Researcher: The target is a resolvase/invertase-type recombinase catalytic domain-containing protein from Nocardia, possibly just one domain of it.

Target sequence: MRFRPTAIGYLRSDISGLRQAWDESQIRGLASRRGFDFAKMIVLDGRTGKPPLAALKSTITRISASAVFVPSTAHFDGDTVPPALLNVVAVITIDPDNTYPRSDADPRR

Starting nanobody: QLQLVESGGGLVQAGGSMRLSCAASRNIFFILMGWHRQAPGKQRELVAKIEGTNIDYADSVKGRFTISRDNTKNTVYLQMNSLKVEDTAVYYCAATTASTLETYWGQGTQVTVSS

Predicted complex (target, then binder):
């Protein structure tokens, strides 16, 4: 039994395009190097009518993930990590390698 | 930074029960939380963990120990039943946040099981 937080990956297939397999590999690699247990890759086509954030949050809750790895903020609307997502998880980008910490009520975060 | 404070340890007879508490300084629902223990002369071992709704136990405590969480109190519990002398140890609460990947430890609470 290992004491490692759970991560999922997320990407929009319409943003990754031909790079999708590479983006998934980079997500898995960084999650492993950072010491996460990688549970699932979520791939959504942003050209559908469904809100991607709702699907992502549903999966986060179901899996009990602590972090979401994405290729870049371009995979979110407005090139910005949604504040509503940071209420429940940390978000980690691959390129650039940035961490967007989970929000909480303690201002020392 | 995440602060953890354990309580509830003490002396108990074999076969008895005890509940440990770990109060955290912030919301812990999506934080990996765990109980570790260290007996004299032994390495610290992970006993139980909780992350969201995912729970797991070491084989040596399955069926006897239950980890739980009260998110309104930012507190994790370890209910220990059918205690054995071998359960005697200092019990530590631990947390690992996804953003820093640092492990935060409480100061520990002694559990002593007498025969």
């Amino acid at each position: 039994m290992r004491f490692r937080p759970t991560a999922i990956g997320y990407l929009r297939s319409d943003i990754s395009g031909l790079r999708q397999a590479w983006d998934e590999s980079q997500i898995r690699g960084l999650a492993s190097r950072r010491g996460f247990d990688f549970a699932k890759m979520i791939v959504l086509d942003g050209r559908t009518g469904k809100p991607p954030l709702a699907a992502l949050k549903s999966t986060i809750t179901r899996i009990s993930a602590s972090a979401v790895f994405v290729p870049s903020t371009a995979h979110f609307d407005g090139d910005t990590v949604p504040p509503a997502l940071l209420n429940v998880v940390a978000v980690i980008t691959i390129d650039p390698d940035n961490t967007y910490p989970r929000s909480d009520a303690d201002p020392r975060r | 930074q995440l602060q953890l404070v354990e309580s509830g340890g003490g002396l108990v007879q074999a076969g008895g029960s005890m509940r440990l508490s770990c109060a955290a300084s912030r919301n812990i629902f999506f934080i990996l939380m765990g109980w570790h223990r260290q007996a004299p002369g032994k390495q610290r071992e992970l006993v139980a963990k909780i992350e969201g709704t995912n729970i797991d136990y070491a084989d040596s405590v399955k069926g006897r120990f239950t980890i739980s969480r009260d998110n309104t109190k930012n507190t994790v519990y370890l209910q220990m039943n059918s205690l054995k002398v071998e359960d005697t140890a200092v019990y530590y609460c631990a947390a690992t946040t996804a953003s820093t990947l640092e492990t935060y430890w409480g100061q520990g609470t002694q559990v002593t099981v007498s025969s």

Numbering is sequential along each chain, with no antibody scheme. How does the nanobody sit?

Modeller: Every structure and outcome here is a computer model's prediction, not a measurement. The target's F3, in its N-terminal loop, lies among the binder's L32, H36, L46, K49 and A94. In CDR2, K49, E51, T53 and N54 form hydrogen bonds with target R2, T6, I63, S64 and S66. CDR1's R26 makes a salt bridge with target D104, and CDR3's L101 rests against target R34 and F36.

Researcher: The first step is N27F, in CDR1. What happens?

Modeller: Predicted binding is stronger, and this becomes the baseline. The asparagine only grazes target R102, whereas the phenylalanine lies against target P107 and R108, plausibly because a broad ring suits proline and the hydrocarbon part of arginine. Its neighbours adjust too: binder F29 meets target R102, and I31 meets target P5 and S66. The R26 salt bridge and a backbone hydrogen bond from binder F30 are lost.

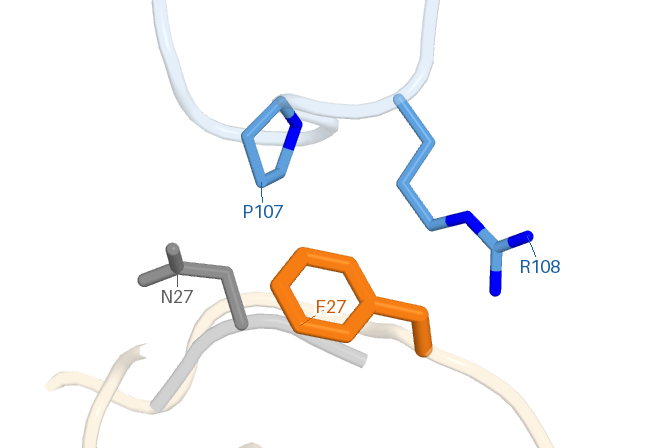
N27F beside target P107 and R108, with the old binder laid onto the new pose, the old side chain gray, the new one orange and target residues blue. Dashes in these pictures mark polar contacts in a single prediction; the description keeps to bonds found in a majority of the models.

Researcher: What about G34P with Y57V?

Modeller: The pair is far inferior by the score and is dropped. In the baseline, G34 brushes target F3 and Y57 brushes target M1. The variant has no reliable placement, so its contacts can't be read. Proline may distort the backbone where glycine fits, but the two changes can't be separated.

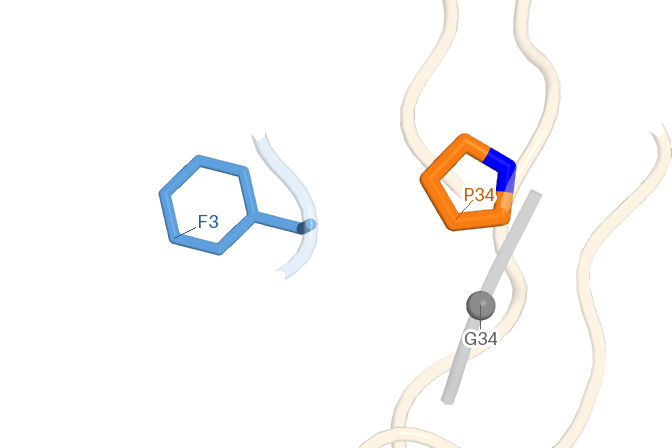
G34P with target F3.

Researcher: And I31M together with A94V?

Modeller: Predicted binding is weaker, so neither is kept. I31 contacts target P5 and S66, while methionine finds no stable partner. Position 94 touches target F3 as either alanine or valine. Elsewhere the R26 salt bridge returns, but binder F29 leaves target R102 and T103 leaves target F3. Lost packing at 31 or extra bulk at 94 could be responsible.

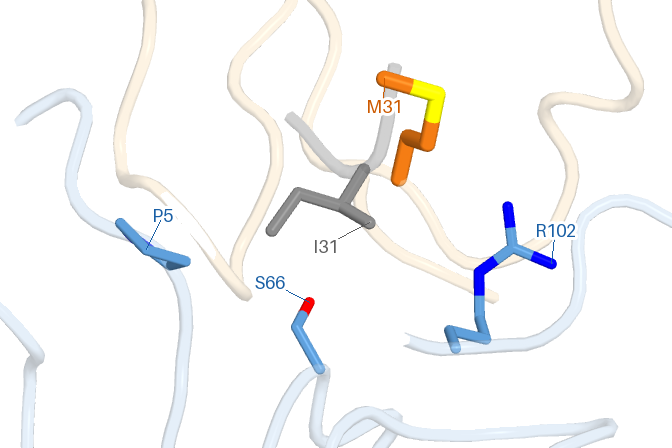
I31M with target P5, S66 and R102.

Researcher: How do L32S and G52N fare?

Modeller: They are predicted to be very harmful, and the baseline stands. L32 lies across target F3, R4 and P5, and G52 sits at the edge of target S64. The variant can't be positioned with confidence. A small polar serine would probably give up leucine's hydrophobic contact, though replacing the glycine could also disturb CDR2.

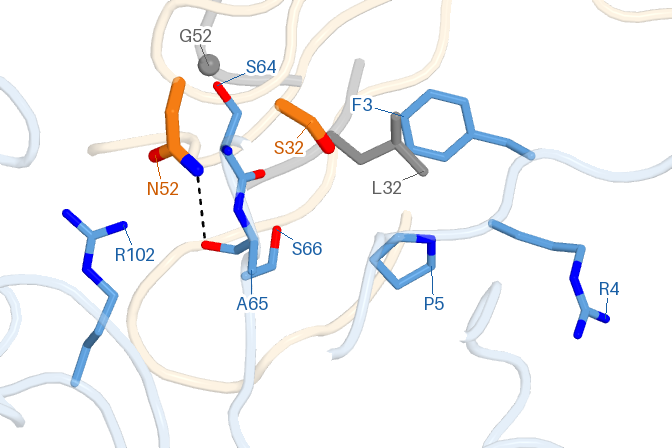
L32S and G52N with target F3, R4, P5 and S64 to S66.

Researcher: What does S99R do in CDR3?

Modeller: Predicted binding is about the same, so it isn't adopted at this step. Serine and arginine both contact target A105, and the longer, charged side chain finds no new partner.

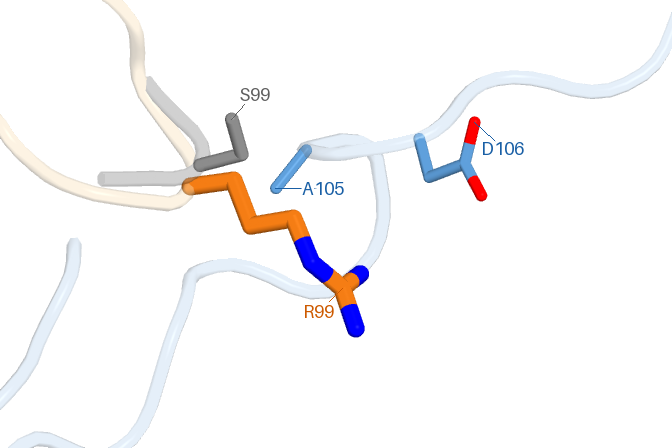
S99R near target A105 and D106.

Researcher: And L101F, in the same loop?

Modeller: It is superior by the score and joins the baseline. Leucine here reaches only target F36. Phenylalanine keeps that contact and extends to A90 and I92 on a target strand. The larger ring seems to cover this hydrophobic patch more fully, although binder N54 loses its hydrogen bond to the backbone of target I63.

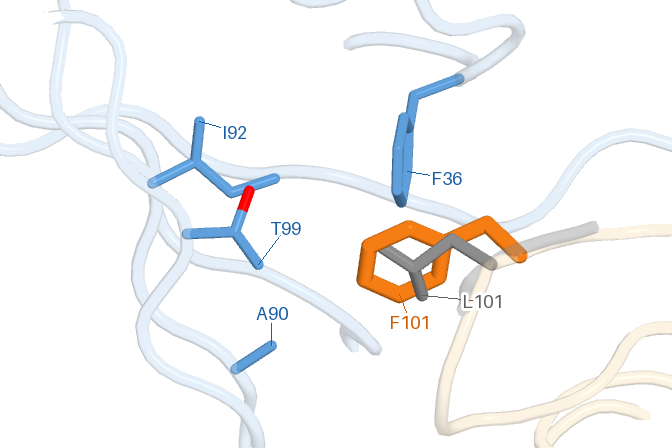
L101F with target F36, A90, I92 and T99.

Researcher: What comes of L32I?

Modeller: Predicted binding weakens, so leucine stays. Isoleucine retains target F3 and P5 but loses R4, and the binder's framework L46 comes away from target M1, R2 and F3. Some contacts appear, including the N54 hydrogen bond, without making up the difference. Since the two side chains are equal in size, branching next to the backbone probably fits this target loop less well.

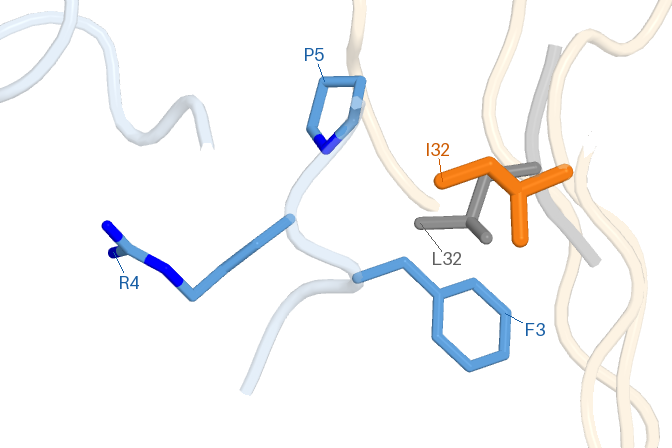
L32I beside target F3, R4 and P5.

Researcher: How about I28T?

Modeller: It is predicted to be harmless, with no gain, and isn't carried forward. Isoleucine has no lasting target contact and threonine only skims target A105, so there seems to be little at stake.

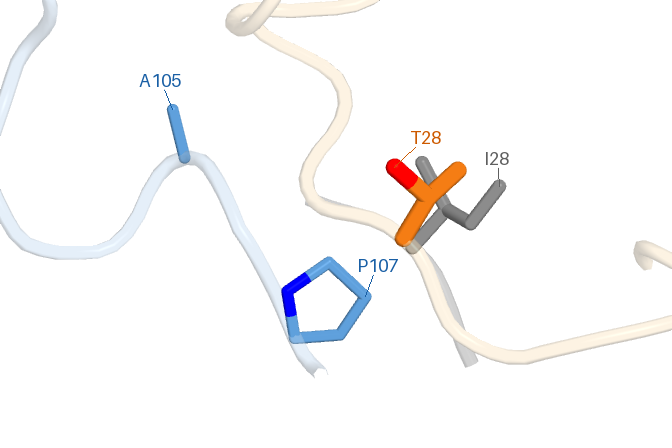
I28T near target A105 and P107.

Researcher: What happens with F101Y?

Modeller: Tyrosine is inferior by the score, and phenylalanine remains. The ring still meets target F36 but loses A90 and I92. The only chemical difference is a hydroxyl, which is probably hard to accommodate against those nonpolar side chains.

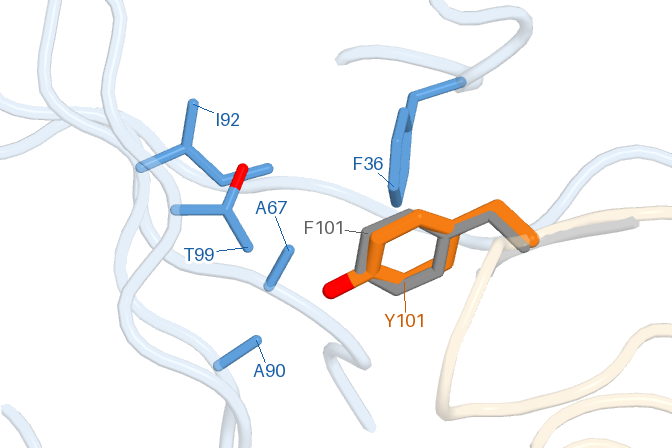
F101Y with target F36, A67, A90, I92 and T99.

Researcher: Suppose I31V is combined with S99R.

Modeller: Together they are predicted to be helpful, and both enter the baseline. Valine keeps target S66 and gives up P5, while arginine contacts target P101 as well as A105. Binder N54 regains its hydrogen bond to target I63, and binder F101 adds target S66. S99R alone is neutral on an earlier baseline, which hints at a role for valine or for the combination, but no variant isolates I31V.

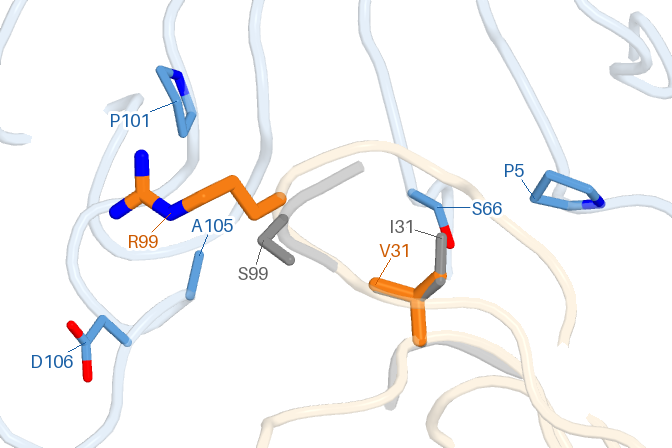
I31V and S99R with target P5, S66, P101, A105 and D106.

Researcher: What does F29Q do?

Modeller: Predicted binding hardly moves, and F29 stays. The ring lies against target R102, D104 and A105, all of which glutamine touches only lightly. Binder A98 also loses target R102. That packing apparently contributes less than its extent suggests.

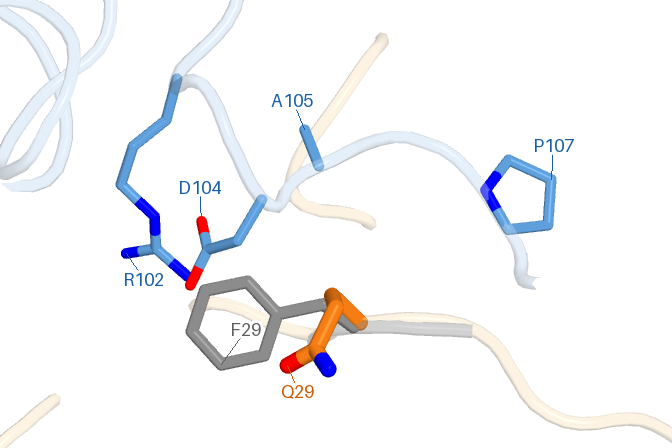
F29Q with target R102, D104, A105 and P107.

Researcher: And F29K with Y57L?

Modeller: The pair is about level by the score and isn't kept. Lysine forms a salt bridge with target D104 but also sits near the positive R102, so attraction and repulsion may offset each other. Position 57 only grazes target M1 either way. Binder N54 loses its hydrogen bond and A98 its contact with target R102, while F101 picks up target P5.

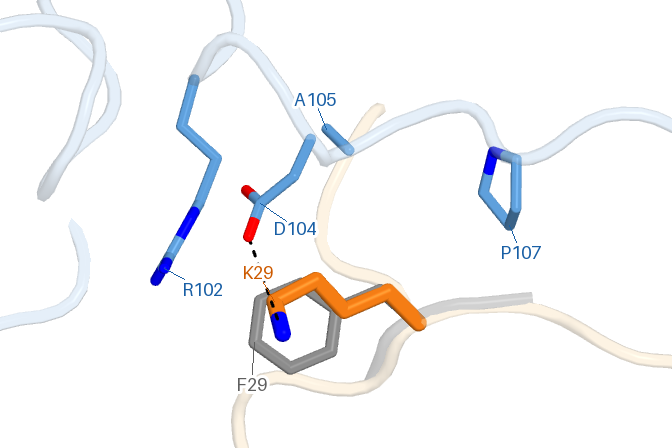
F29K beside target R102, D104, A105 and P107.

Researcher: What about F29R alone?

Modeller: Predicted binding is essentially unchanged, and the baseline holds. In place of the ring's broader packing, arginine makes a salt bridge with target D104 and a hydrogen bond to its backbone, again close to the like charge of R102. With aromatic, neutral polar and positive side chains all comparable, position 29 looks tolerant.

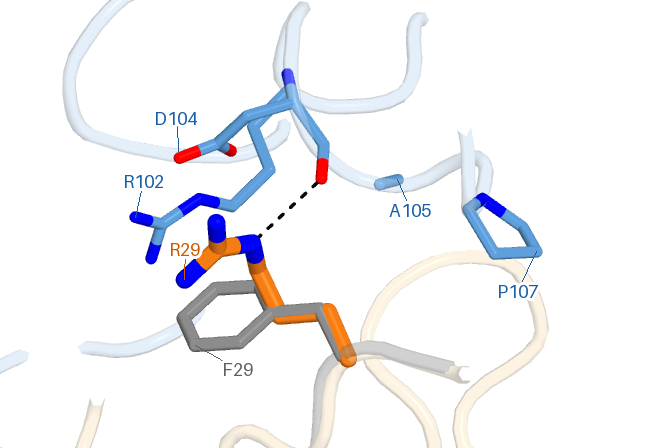
F29R near target R102, D104, A105 and P107.

Researcher: How does A98W with F101M turn out?

Modeller: Predicted binding is much weaker, and both are discarded. Alanine sits against target R102 and A105, whereas tryptophan meets target P101 instead. At binder position 101, methionine holds target F36 but loses S66 and A90. The bulky tryptophan may displace CDR3, or the flexible methionine may cover the patch poorly, and this step can't distinguish the two.

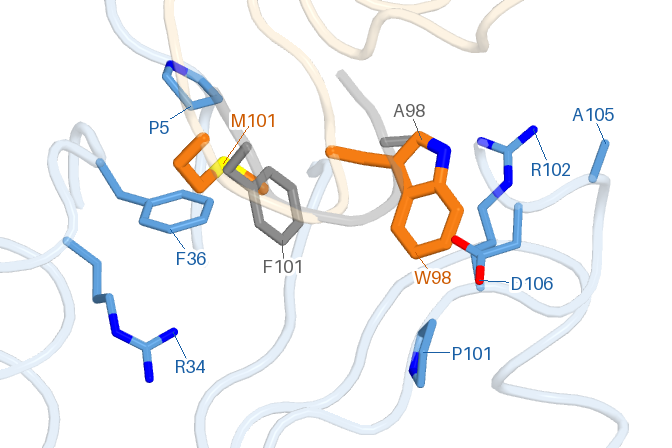
A98W and F101M with target residues including F36, P101, R102 and A105.

Researcher: And I28V?

Modeller: It makes no real difference to the score, so I28 remains. Isoleucine now has glancing contact with target A105 and P107, and valine has nothing persistent. As with threonine, this suggests a peripheral position.

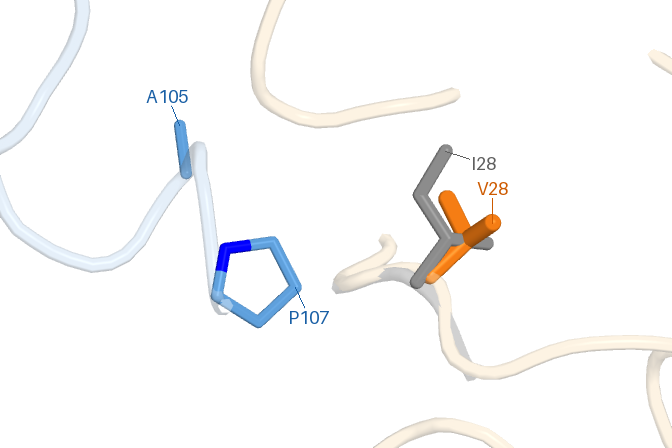
I28V with target A105 and P107.

Researcher: What does A58V do in CDR2?

Modeller: The change is predicted to be neutral and is left out. Both side chains merely skim target M1, so the added hydrophobic bulk seems to find little to cover.

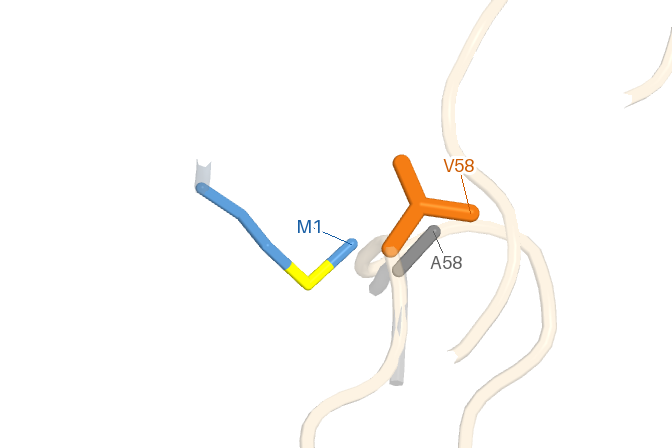
A58V near target M1.

Researcher: And Y57F, next door?

Modeller: Predicted binding is much the same, and tyrosine is retained. Either ring makes only slight contact with target M1, so the hydroxyl appears unimportant here.

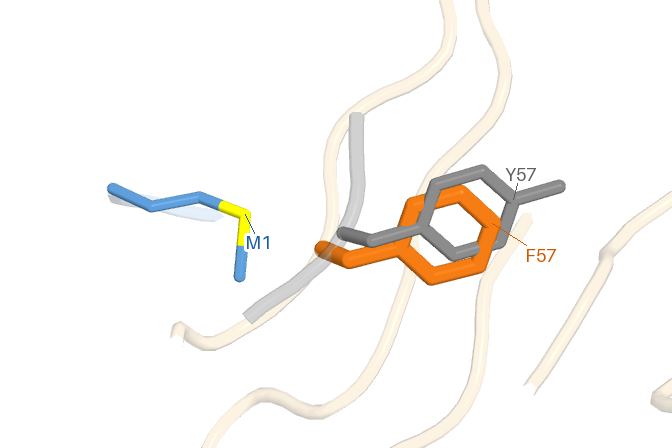
Y57F near target M1.

Researcher: What follows from T96I, in CDR3?

Modeller: By the score it roughly ties with the baseline, which stays. Isoleucine turns threonine's light touch on target F3 and P5 into fuller packing, but binder T103 loses F3. One contact may simply be traded for another.

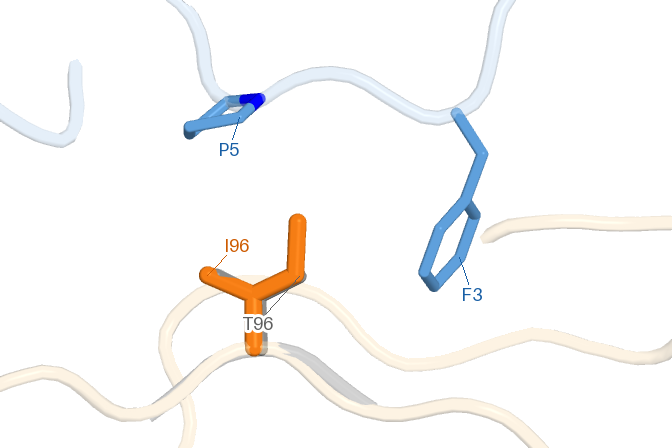
T96I with target F3 and P5.

Researcher: What about G34L?

Modeller: It is predicted to be very harmful, and glycine is kept. Leucine presses against target F3, which glycine only brushes. Meanwhile binder H36 loses F3, L46 loses target R2, and K49 loses its hydrogen bond to the R2 backbone. The likely reason is that glycine leaves room for the target's loop to settle. That would also fit the result for the pair containing G34P.

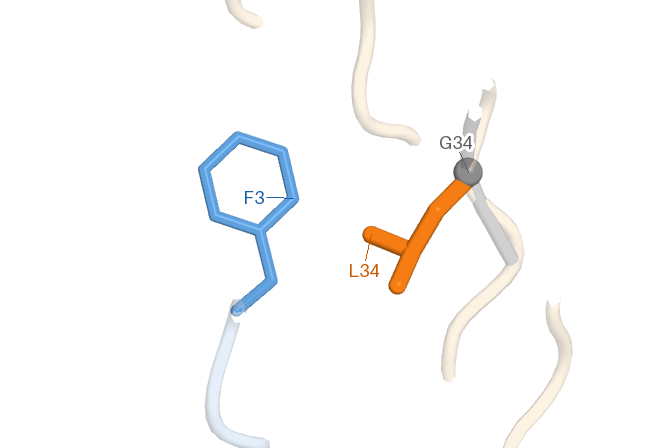
G34L beside target F3.

Researcher: Which design is best overall?

Modeller: The one carrying N27F, I31V, S99R and L101F. Its predicted binding is far stronger than the start's, and its interface is modelled with confidence.

Final sequence: QLQLVESGGGLVQAGGSMRLSCAASRFIFFVLMGWHRQAPGKQRELVAKIEGTNIDYADSVKGRFTISRDNTKNTVYLQMNSLKVEDTAVYYCAATTARTFETYWGQGTQVTVSS

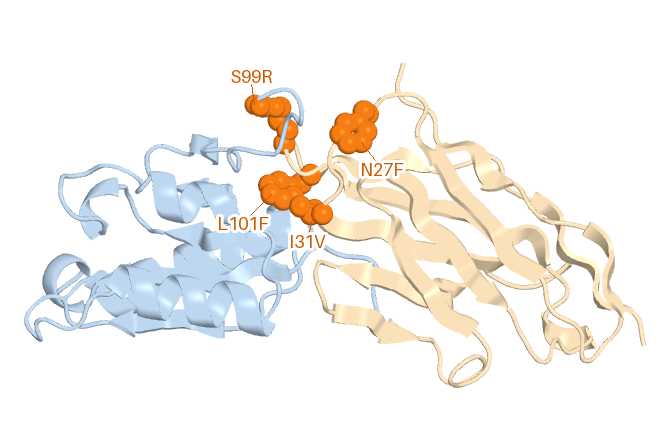
The whole final complex, with the target pale blue, the binder pale orange and side chains that differ from the start as orange spheres.

Researcher: So what does this target want from a binder?

Modeller: The predictions favor a snug site for target F3 and its loop, built from binder L32, H36, L46, K49, A94 and T103, with glycine leaving space at 34. They favor phenylalanine at 27, against target P107, and at 101, on the hydrophobic patch around target F36 and A90. Valine at 31 and arginine at 99 are favored as a pair. The binder's polar E51, T53 and N54 supply hydrogen bonds to target T6, I63, S64 and S66, though no step changes those residues.

The predictions argue against bulk at 34, isoleucine at 32 and tyrosine at 101. They also disfavor G34P with Y57V, I31M with A94V, L32S with G52N, and A98W with F101M, without singling out either partner. Binder positions 28, 29, 57, 58 and 96 accept some variation, but extra packing or a salt bridge there brings no clear predicted gain.